The target is a lysozyme from Alphaproteobacteria.

Target sequence: MVSLACIELVKKFEGCRLESYRCPANVPTVGWGHTGREVHDGLEISQAQADAWLMEDLLEAEKDVRFLVGKHPVSENQMSALTSFQFNTGKLAGSTLLRKVCEGDFDGASNEFSRWVHASGKVLPGLVRRRAAEAELFESEDV

Starting antibody Fv (numbered sequentially along each chain; H: and L: mark heavy and light chain residues, and target residues have no prefix): VH: EVQLVESGGGLVQPGGSLRLSCAASGFTFSFLLLSWVRQAPGKGLEWVSVINQSGETYYADSVKGRFTISRHNSKNTLYLQMNSLRAEDTAVYYCARLLHSRHVWGQGTTVTVSS VL: DIVMTQSPSFLSASVGDRVTITCRASQGIRKNLAWYQQKPGKAPKLLIYAADSLQSGVPSRFSGSGSGTEFTLTISSLQPEDFATYYCQQTKQSRNRTFGQGTKLEIK

Here is the predicted structure of the unmutated complex.
Amino acid sequence: MVSLACIELVKKFEGCRLESYRCPANVPTVGWGHTGREVHDGLEISQAQADAWLMEDLLEAEKDVRFLVGKHPVSENQMSALTSFQFNTGKLAGSTLLRKVCEGDFDGASNEFSRWVHASGKVLPGLVRRRAAEAELFESEDV
Amino acid sequence: EVQLVESGGGLVQPGGSLRLSCAASGFTFSFLLLSWVRQAPGKGLEWVSVINQSGETYYADSVKGRFTISRHNSKNTLYLQMNSLRAEDTAVYYCARLLHSRHVWGQGTTVTVSS
Amino acid sequence: DIVMTQSPSFLSASVGDRVTITCRASQGIRKNLAWYQQKPGKAPKLLIYAADSLQSGVPSRFSGSGSGTEFTLTISSLQPEDFATYYCQQTKQSRNRTFGQGTKLEIK
């Protein structure tokens, strides 16, 4: 089950639109950045459908993170931060971030989030803020 | 230099068994996500199986229950045990380390299932 | 499983042509897509990762674009050594990284 902390973090950085639109890559998109065959021009959805698709997308990302981490212990907040990172980037596999998590170097792992702030060779301020929020969640104690 | 070298391919009859090996060198084996990918003659690439650093596995439906992926970290070796072989399992089998920008593929080993 | 569909299956073109190969995913994969080149008898070679990032050592005539469900590989000026089969692969899932069916590029 995807945590509330993960859902809230992703919603903070993903916009939600209930009418489909074309993203900058000209892909039909709706809800919390959801894409796929079911998304066509002119599609309108409810907030409940947008949230359901986000939950499905986050659940798949969490399954991948759990497989990549394996049996190494991580906290719920660490899992949530890694799930947000994987959802946004898809690049957790083979990363220094993952290696440090699997070594138990959680301070080093937390520092690795800030390296993932580029799009097309340029630092994006939105990604800087997003990685910082993910690192903060990764470092935080469970509530 | 990072290298993956497959071995153990050959001719086998339907219903038979075969064990493939993949020797890894030039990197730390214990922290890698390792895969088998196959390619039937004249056909495309098909993902077969993956194993994580903790030994957890996942399989394509076409081989589930018949194939077993495993690893021996101290020997830097990945294995694929293939049982109940069928004609459609005839392919070149590659082992691969699939890191985003740092992919490594072996040269492949050929398995032929024919009576 | 995420199904990857390539088009066209075969493409015939002349040296110097601009070539475009399309890959479509059955569900959104953001930019989690790789492109490979494979020549007969050889293992696949990574060209593009993360949909649009050029692998080190790959000629700049290769480029990738796309996000979500539709992706393209472009060769801006086809060279004789580009005769090969090209595959896309989704890299969204760590457990099941499926490939497209392939596109065979033949030089006229």

All structures and binding effects described here were predicted by computation, and none was measured.

## Variant 1: L:G28Q

L:G28Q in CDR-L1 was predicted to weaken binding relative to the starting design, which remained the parent. The glycine had formed a backbone-to-backbone hydrogen bond with T35. The variant could not be placed reliably on the target, so its contacts were unknown. Glycine's small size or flexibility may have allowed that close approach.

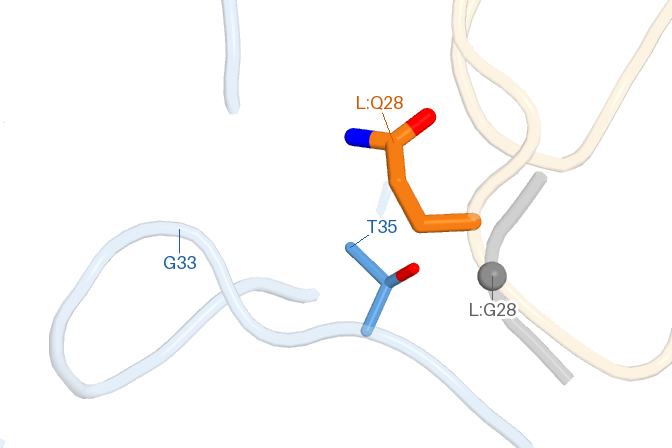
L:G28Q near G33 and T35, with the old side chain in gray, the new one in orange and target residues in blue. The close-ups each come from a single predicted structure, whose polar contacts are dashed; the text follows the consensus of the predictions, so the two can differ.

## Variant 2: H:Q53G and L:R95P

Predicted affinity decreased sharply with H:Q53G and L:R95P. In the parent, H:Q53 in CDR-H2 hydrogen-bonded to the L68 backbone, while L:R95 in CDR-L3 formed salt bridges with E60 and D64 and lay against K63 and F67. The variant had no dependable binding geometry. Neither replacement could supply those side-chain polar interactions, and proline may also have distorted its loop, but the two effects could not be separated.

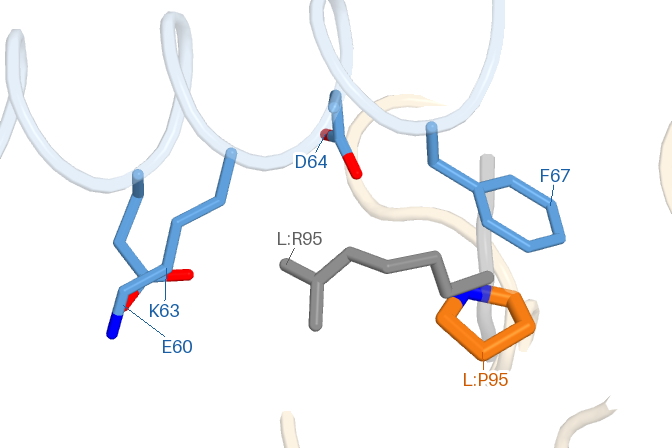
L:R95P near E60, K63, D64 and F67, with the variant laid onto the parent's pose.

## Variant 3: L:K92R

L:K92R in CDR-L3 was expected to enhance affinity greatly, and this variant became the parent. The lysine had reached Q86 through a hydrogen bond from its own backbone. Arginine instead rested against F87 and hydrogen-bonded to that residue's backbone, while L:N32 gained a bond to the T89 backbone. With the charge unchanged, the benefit probably came from the flat guanidinium group, which combines a broad contact surface with several hydrogen-bond donors.

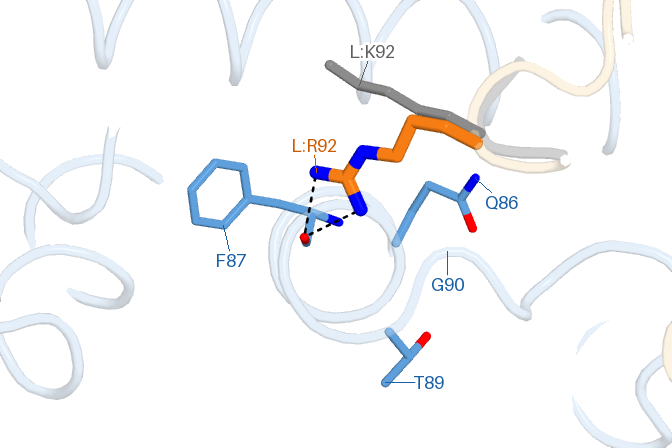
L:K92R near Q86, F87, T89 and G90.

## Variant 4: L:R30G and L:R92Y

The variant carrying L:R30G and L:R92Y was expected to be a much weaker binder. L:R30 in CDR-L1 had formed a salt bridge with E14 and engaged F87 through both packing and a bond to its backbone; glycine made no lasting contact. L:Y92 kept a bond to the F87 backbone, added one from its own backbone to Q86, and shifted its packing to G90. New contacts from L:N32 to K91 and L:S94 to D64 did not compensate. Losing the salt bridge and the packing around F87 plausibly mattered, though neither mutation was tested alone.

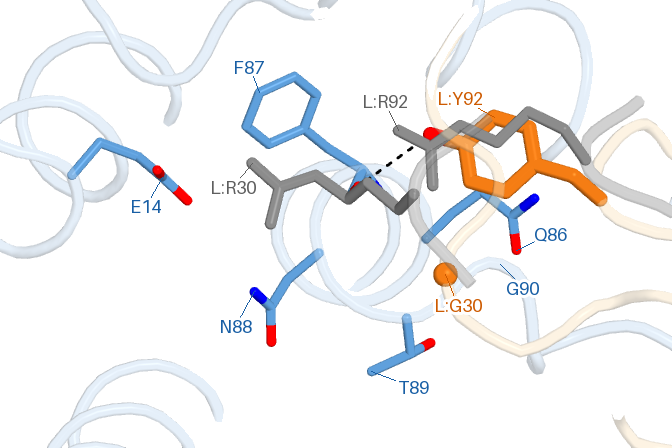
L:R30G and L:R92Y near E14, Q86, F87 and G90.

## Variant 5: H:L33V

H:L33V in CDR-H1 decreased predicted affinity. Leucine had touched both F67 and L68, whereas valine reached only F67. The shorter side chain probably left this hydrophobic patch on the target's helix less well covered.

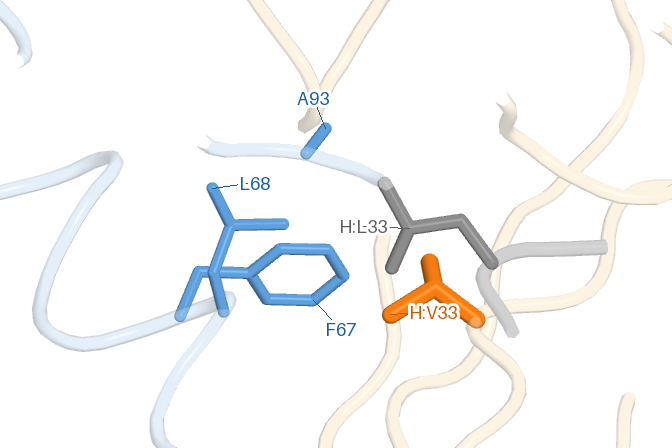
H:L33V near F67, L68 and A93.

## Variant 6: H:S54K

H:S54K in CDR-H2 was predicted to weaken binding considerably. Serine had nestled against G70 and K71 and hydrogen-bonded to the K71 backbone. Lysine contacted H72 instead, and the neighboring H:Q53 lost a bond to the V69 backbone. A small hydroxyl side chain seemed to suit this loop better than a long, positive one, which may also have been repelled by K71.

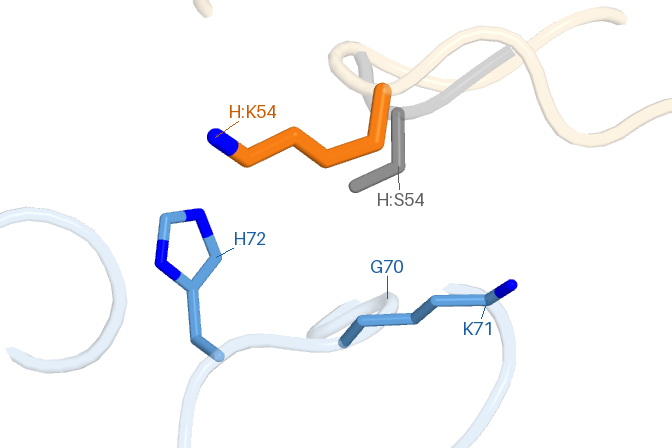
H:S54K near G70, K71 and H72.

## Variant 7: H:H100T and L:Q55E

Together, H:H100T and L:Q55E increased predicted affinity, and both were carried forward. In CDR-H3, histidine had lain against K91 and hydrogen-bonded to the K91 and A93 backbones; threonine kept only the packing. L:55 in CDR-L2 had no persistent target contact as either residue. The contacts did not explain the gain, and neither mutation could be credited individually.

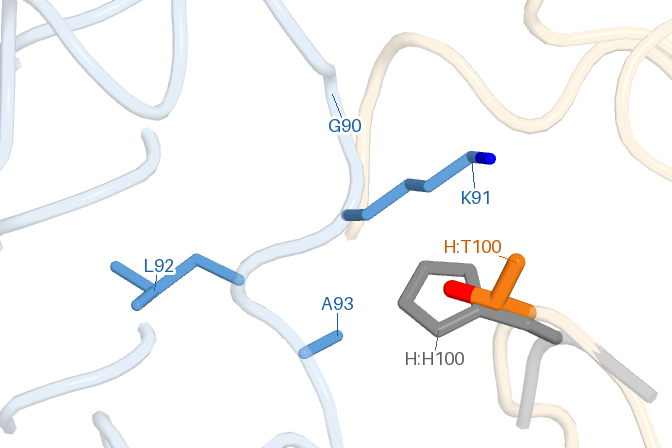
H:H100T near G90, K91, L92 and A93.

## Variant 8: H:T100P and L:R92I

H:T100P with L:R92I was expected to reduce affinity severely. The parent's threonine had touched K91, and its arginine had packed and hydrogen-bonded at F87. The variant's placement was too uncertain to assign contacts. Isoleucine lacks arginine's side-chain donors, and proline restricts the backbone and removes its amide hydrogen, so either could have been responsible.

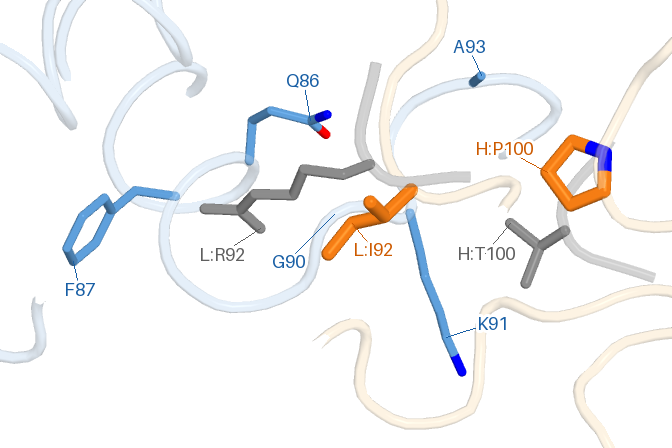
L:R92I and H:T100P near F87, G90, K91 and A93.

## Variant 9: H:F31Y

Predicted affinity was essentially unchanged by H:F31Y in CDR-H1, and phenylalanine was retained. Its contacts with C102 and E103 gave way to tyrosine contacts with R99 and C102, while L:S94 lost a hydrogen bond to D64. The added hydroxyl found no hydrogen-bond partner on the target, and either ring appeared adequate.

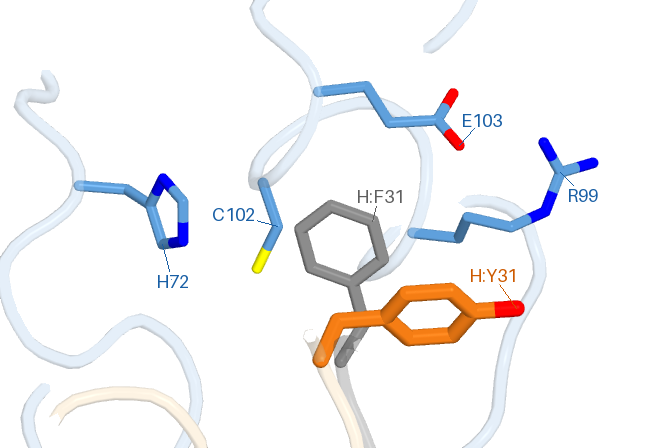
H:F31Y near R99, C102 and E103.

## Variant 10: H:L99T

H:L99T in CDR-H3 was predicted to strengthen binding, making this variant the next parent. Leucine had leaned on G94, whereas threonine only grazed A93 and G94. Next door, however, H:T100 gained a backbone-to-backbone hydrogen bond with A93 and contact with S95. The smaller residue may have let CDR-H3 settle more closely against the target's loop.

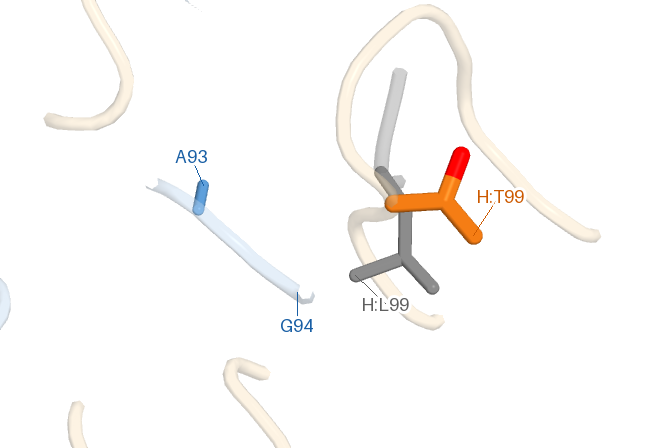
H:L99T near A93 and G94.

## Variant 11: H:E56S and H:T57M

Combining H:E56S and H:T57M in CDR-H2 gave what was expected to be a weaker binder. Glutamate had contacted F67 and K71, but serine retained only F67, and H:57 merely brushed F67 before and after. H:S54 also lost contact with G70. Removing a negative charge near K71 may have hurt, although methionine's share was unknown. L:R95 no longer sat close to the like charge of K63, but any relief was insufficient.

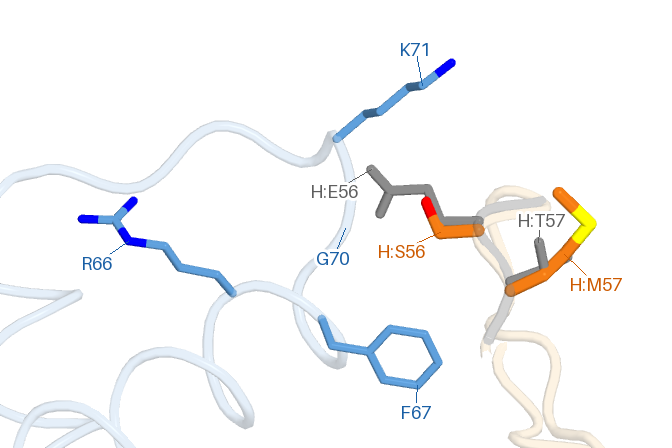
H:E56S and H:T57M near R66, F67, G70 and K71.

## Variant 12: L:R30F and L:N32T

A large decrease in predicted affinity followed L:R30F and L:N32T in CDR-L1. Phenylalanine gave up arginine's E14 salt bridge and F87 contact to lie against N88 and T89. Threonine touched G90 and K91 but lacked asparagine's bond to the T89 backbone. The loop gained contacts with R37 through L:S26 and T35 through L:G28, while H:T100 lost its hold on K91, A93 and S95, suggesting a shifted pose. As in variant 4, the decrease accompanied loss of the E14 salt bridge, again alongside a second mutation.

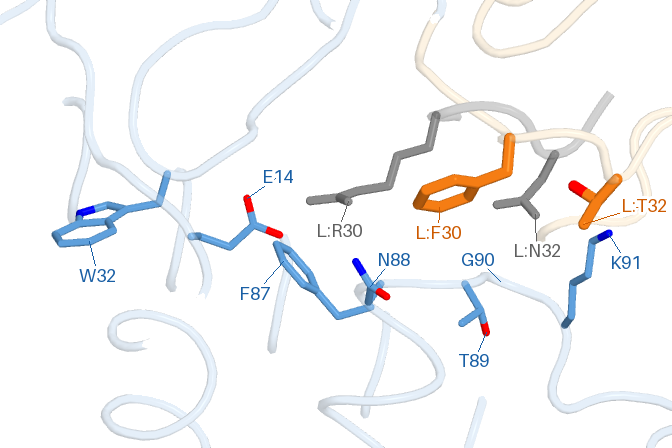
L:R30F and L:N32T near E14, F87, N88, T89, G90 and K91.

## Variant 13: H:N52F

H:N52F in CDR-H2 was expected to reduce affinity markedly. Asparagine had both touched F67 and hydrogen-bonded to its backbone, and no trustworthy pose emerged with phenylalanine. An aromatic partner for F67 might seem attractive, but the ring could not make that bond and was probably too bulky.

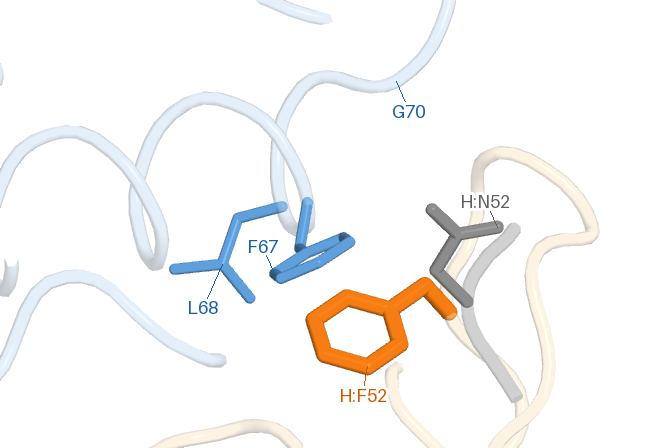
H:N52F near F67, L68 and G70.

## Variant 14: H:S101D and H:R102G

Predicted affinity increased with H:S101D and H:R102G in CDR-H3, and both entered the parent. Serine had only skimmed K91, whereas aspartate formed a salt bridge with it. H:102 made no stable target contact in either form. Elsewhere, H:Q53 gained C102 and H:L33 gained A93, while H:L33 and H:E56 lost F67. The salt bridge was the likeliest explanation, though removing arginine's charge or loosening the loop could also have helped.

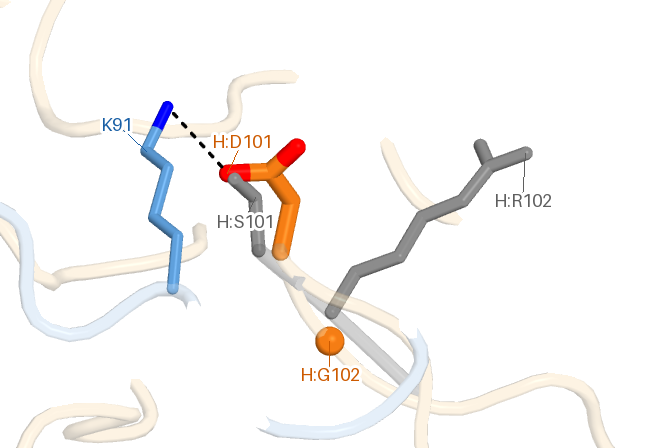
H:S101D and H:R102G, shown with K91.

## Variant 15: H:L34F

H:L34F in CDR-H1 had no appreciable effect on predicted binding and was not kept. Neither residue engaged the target. H:L33 traded A93 for F67 and H:D101 added packing against K91, apparently without net benefit.

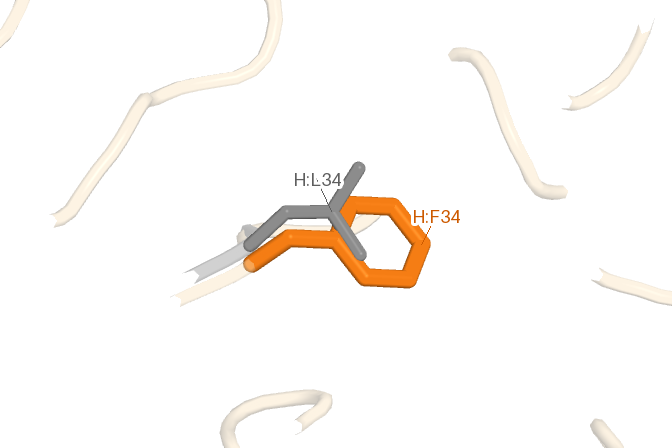
H:L34F, with no target residue close enough to be drawn.

## Variant 16: H:F31L

With H:F31L, expected affinity stayed about level, and the parent was retained. Phenylalanine had contacted R99, C102 and E103; leucine kept R99 and E103. Together with variant 9, this suggested that the site accepted various large, mostly hydrophobic side chains.

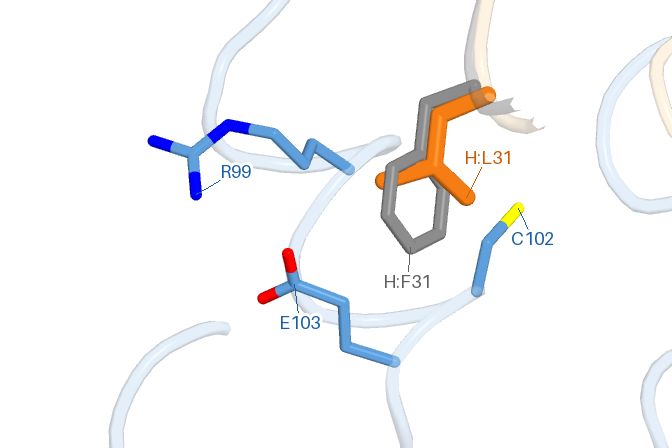
H:F31L near R99, C102 and E103.

## The best design and the target's preferences

Variant 14 was the best overall and was predicted to bind far more strongly than the starting design, with a confidently modelled interface. It carried H:L99T, H:H100T, H:S101D, H:R102G, L:Q55E and L:K92R.

Final sequence: VH: EVQLVESGGGLVQPGGSLRLSCAASGFTFSFLLLSWVRQAPGKGLEWVSVINQSGETYYADSVKGRFTISRHNSKNTLYLQMNSLRAEDTAVYYCARLTTDGHVWGQGTTVTVSS VL: DIVMTQSPSFLSASVGDRVTITCRASQGIRKNLAWYQQKPGKAPKLLIYAADSLESGVPSRFSGSGSGTEFTLTISSLQPEDFATYYCQQTRQSRNRTFGQGTKLEIK

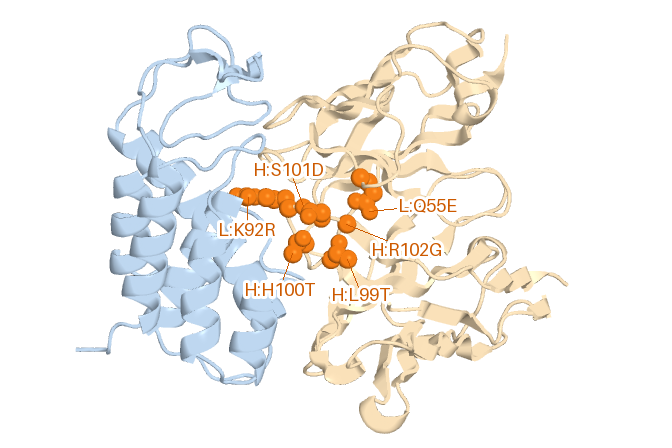
The final complex, with the target in pale blue, the binder in pale orange and side chains that differ from the start as orange spheres.

On the light chain, the predictions favored arginines: L:R92 against F87, L:R30 pairing with E14, and L:R95 pairing with E60 and D64. Only L:R92 was supported by a single mutation. L:N32 bonded to the T89 backbone, and L:Q93 and L:S94 added hydrogen bonds to E60 and D64.

On the heavy chain, they favored polar residues reaching the backbone from F67 to K71, namely H:N52, H:Q53 and H:S54. Hydrophobic cover for F67 and L68 came from H:V50, H:Y58 and H:L33, where leucine was preferred to valine. Along the K91 to S95 stretch, the favored combination was compact threonines at H:99 and H:100 with an aspartate at H:101 facing K91. H:31 and H:34 tolerated the substitutions tried.

The predictions argued against bulky replacements at H:52 and H:54, glutamine at L:28, and combinations that removed the interface arginines or H:E56. Both proline-containing variants also fared poorly, although each removed an arginine as well.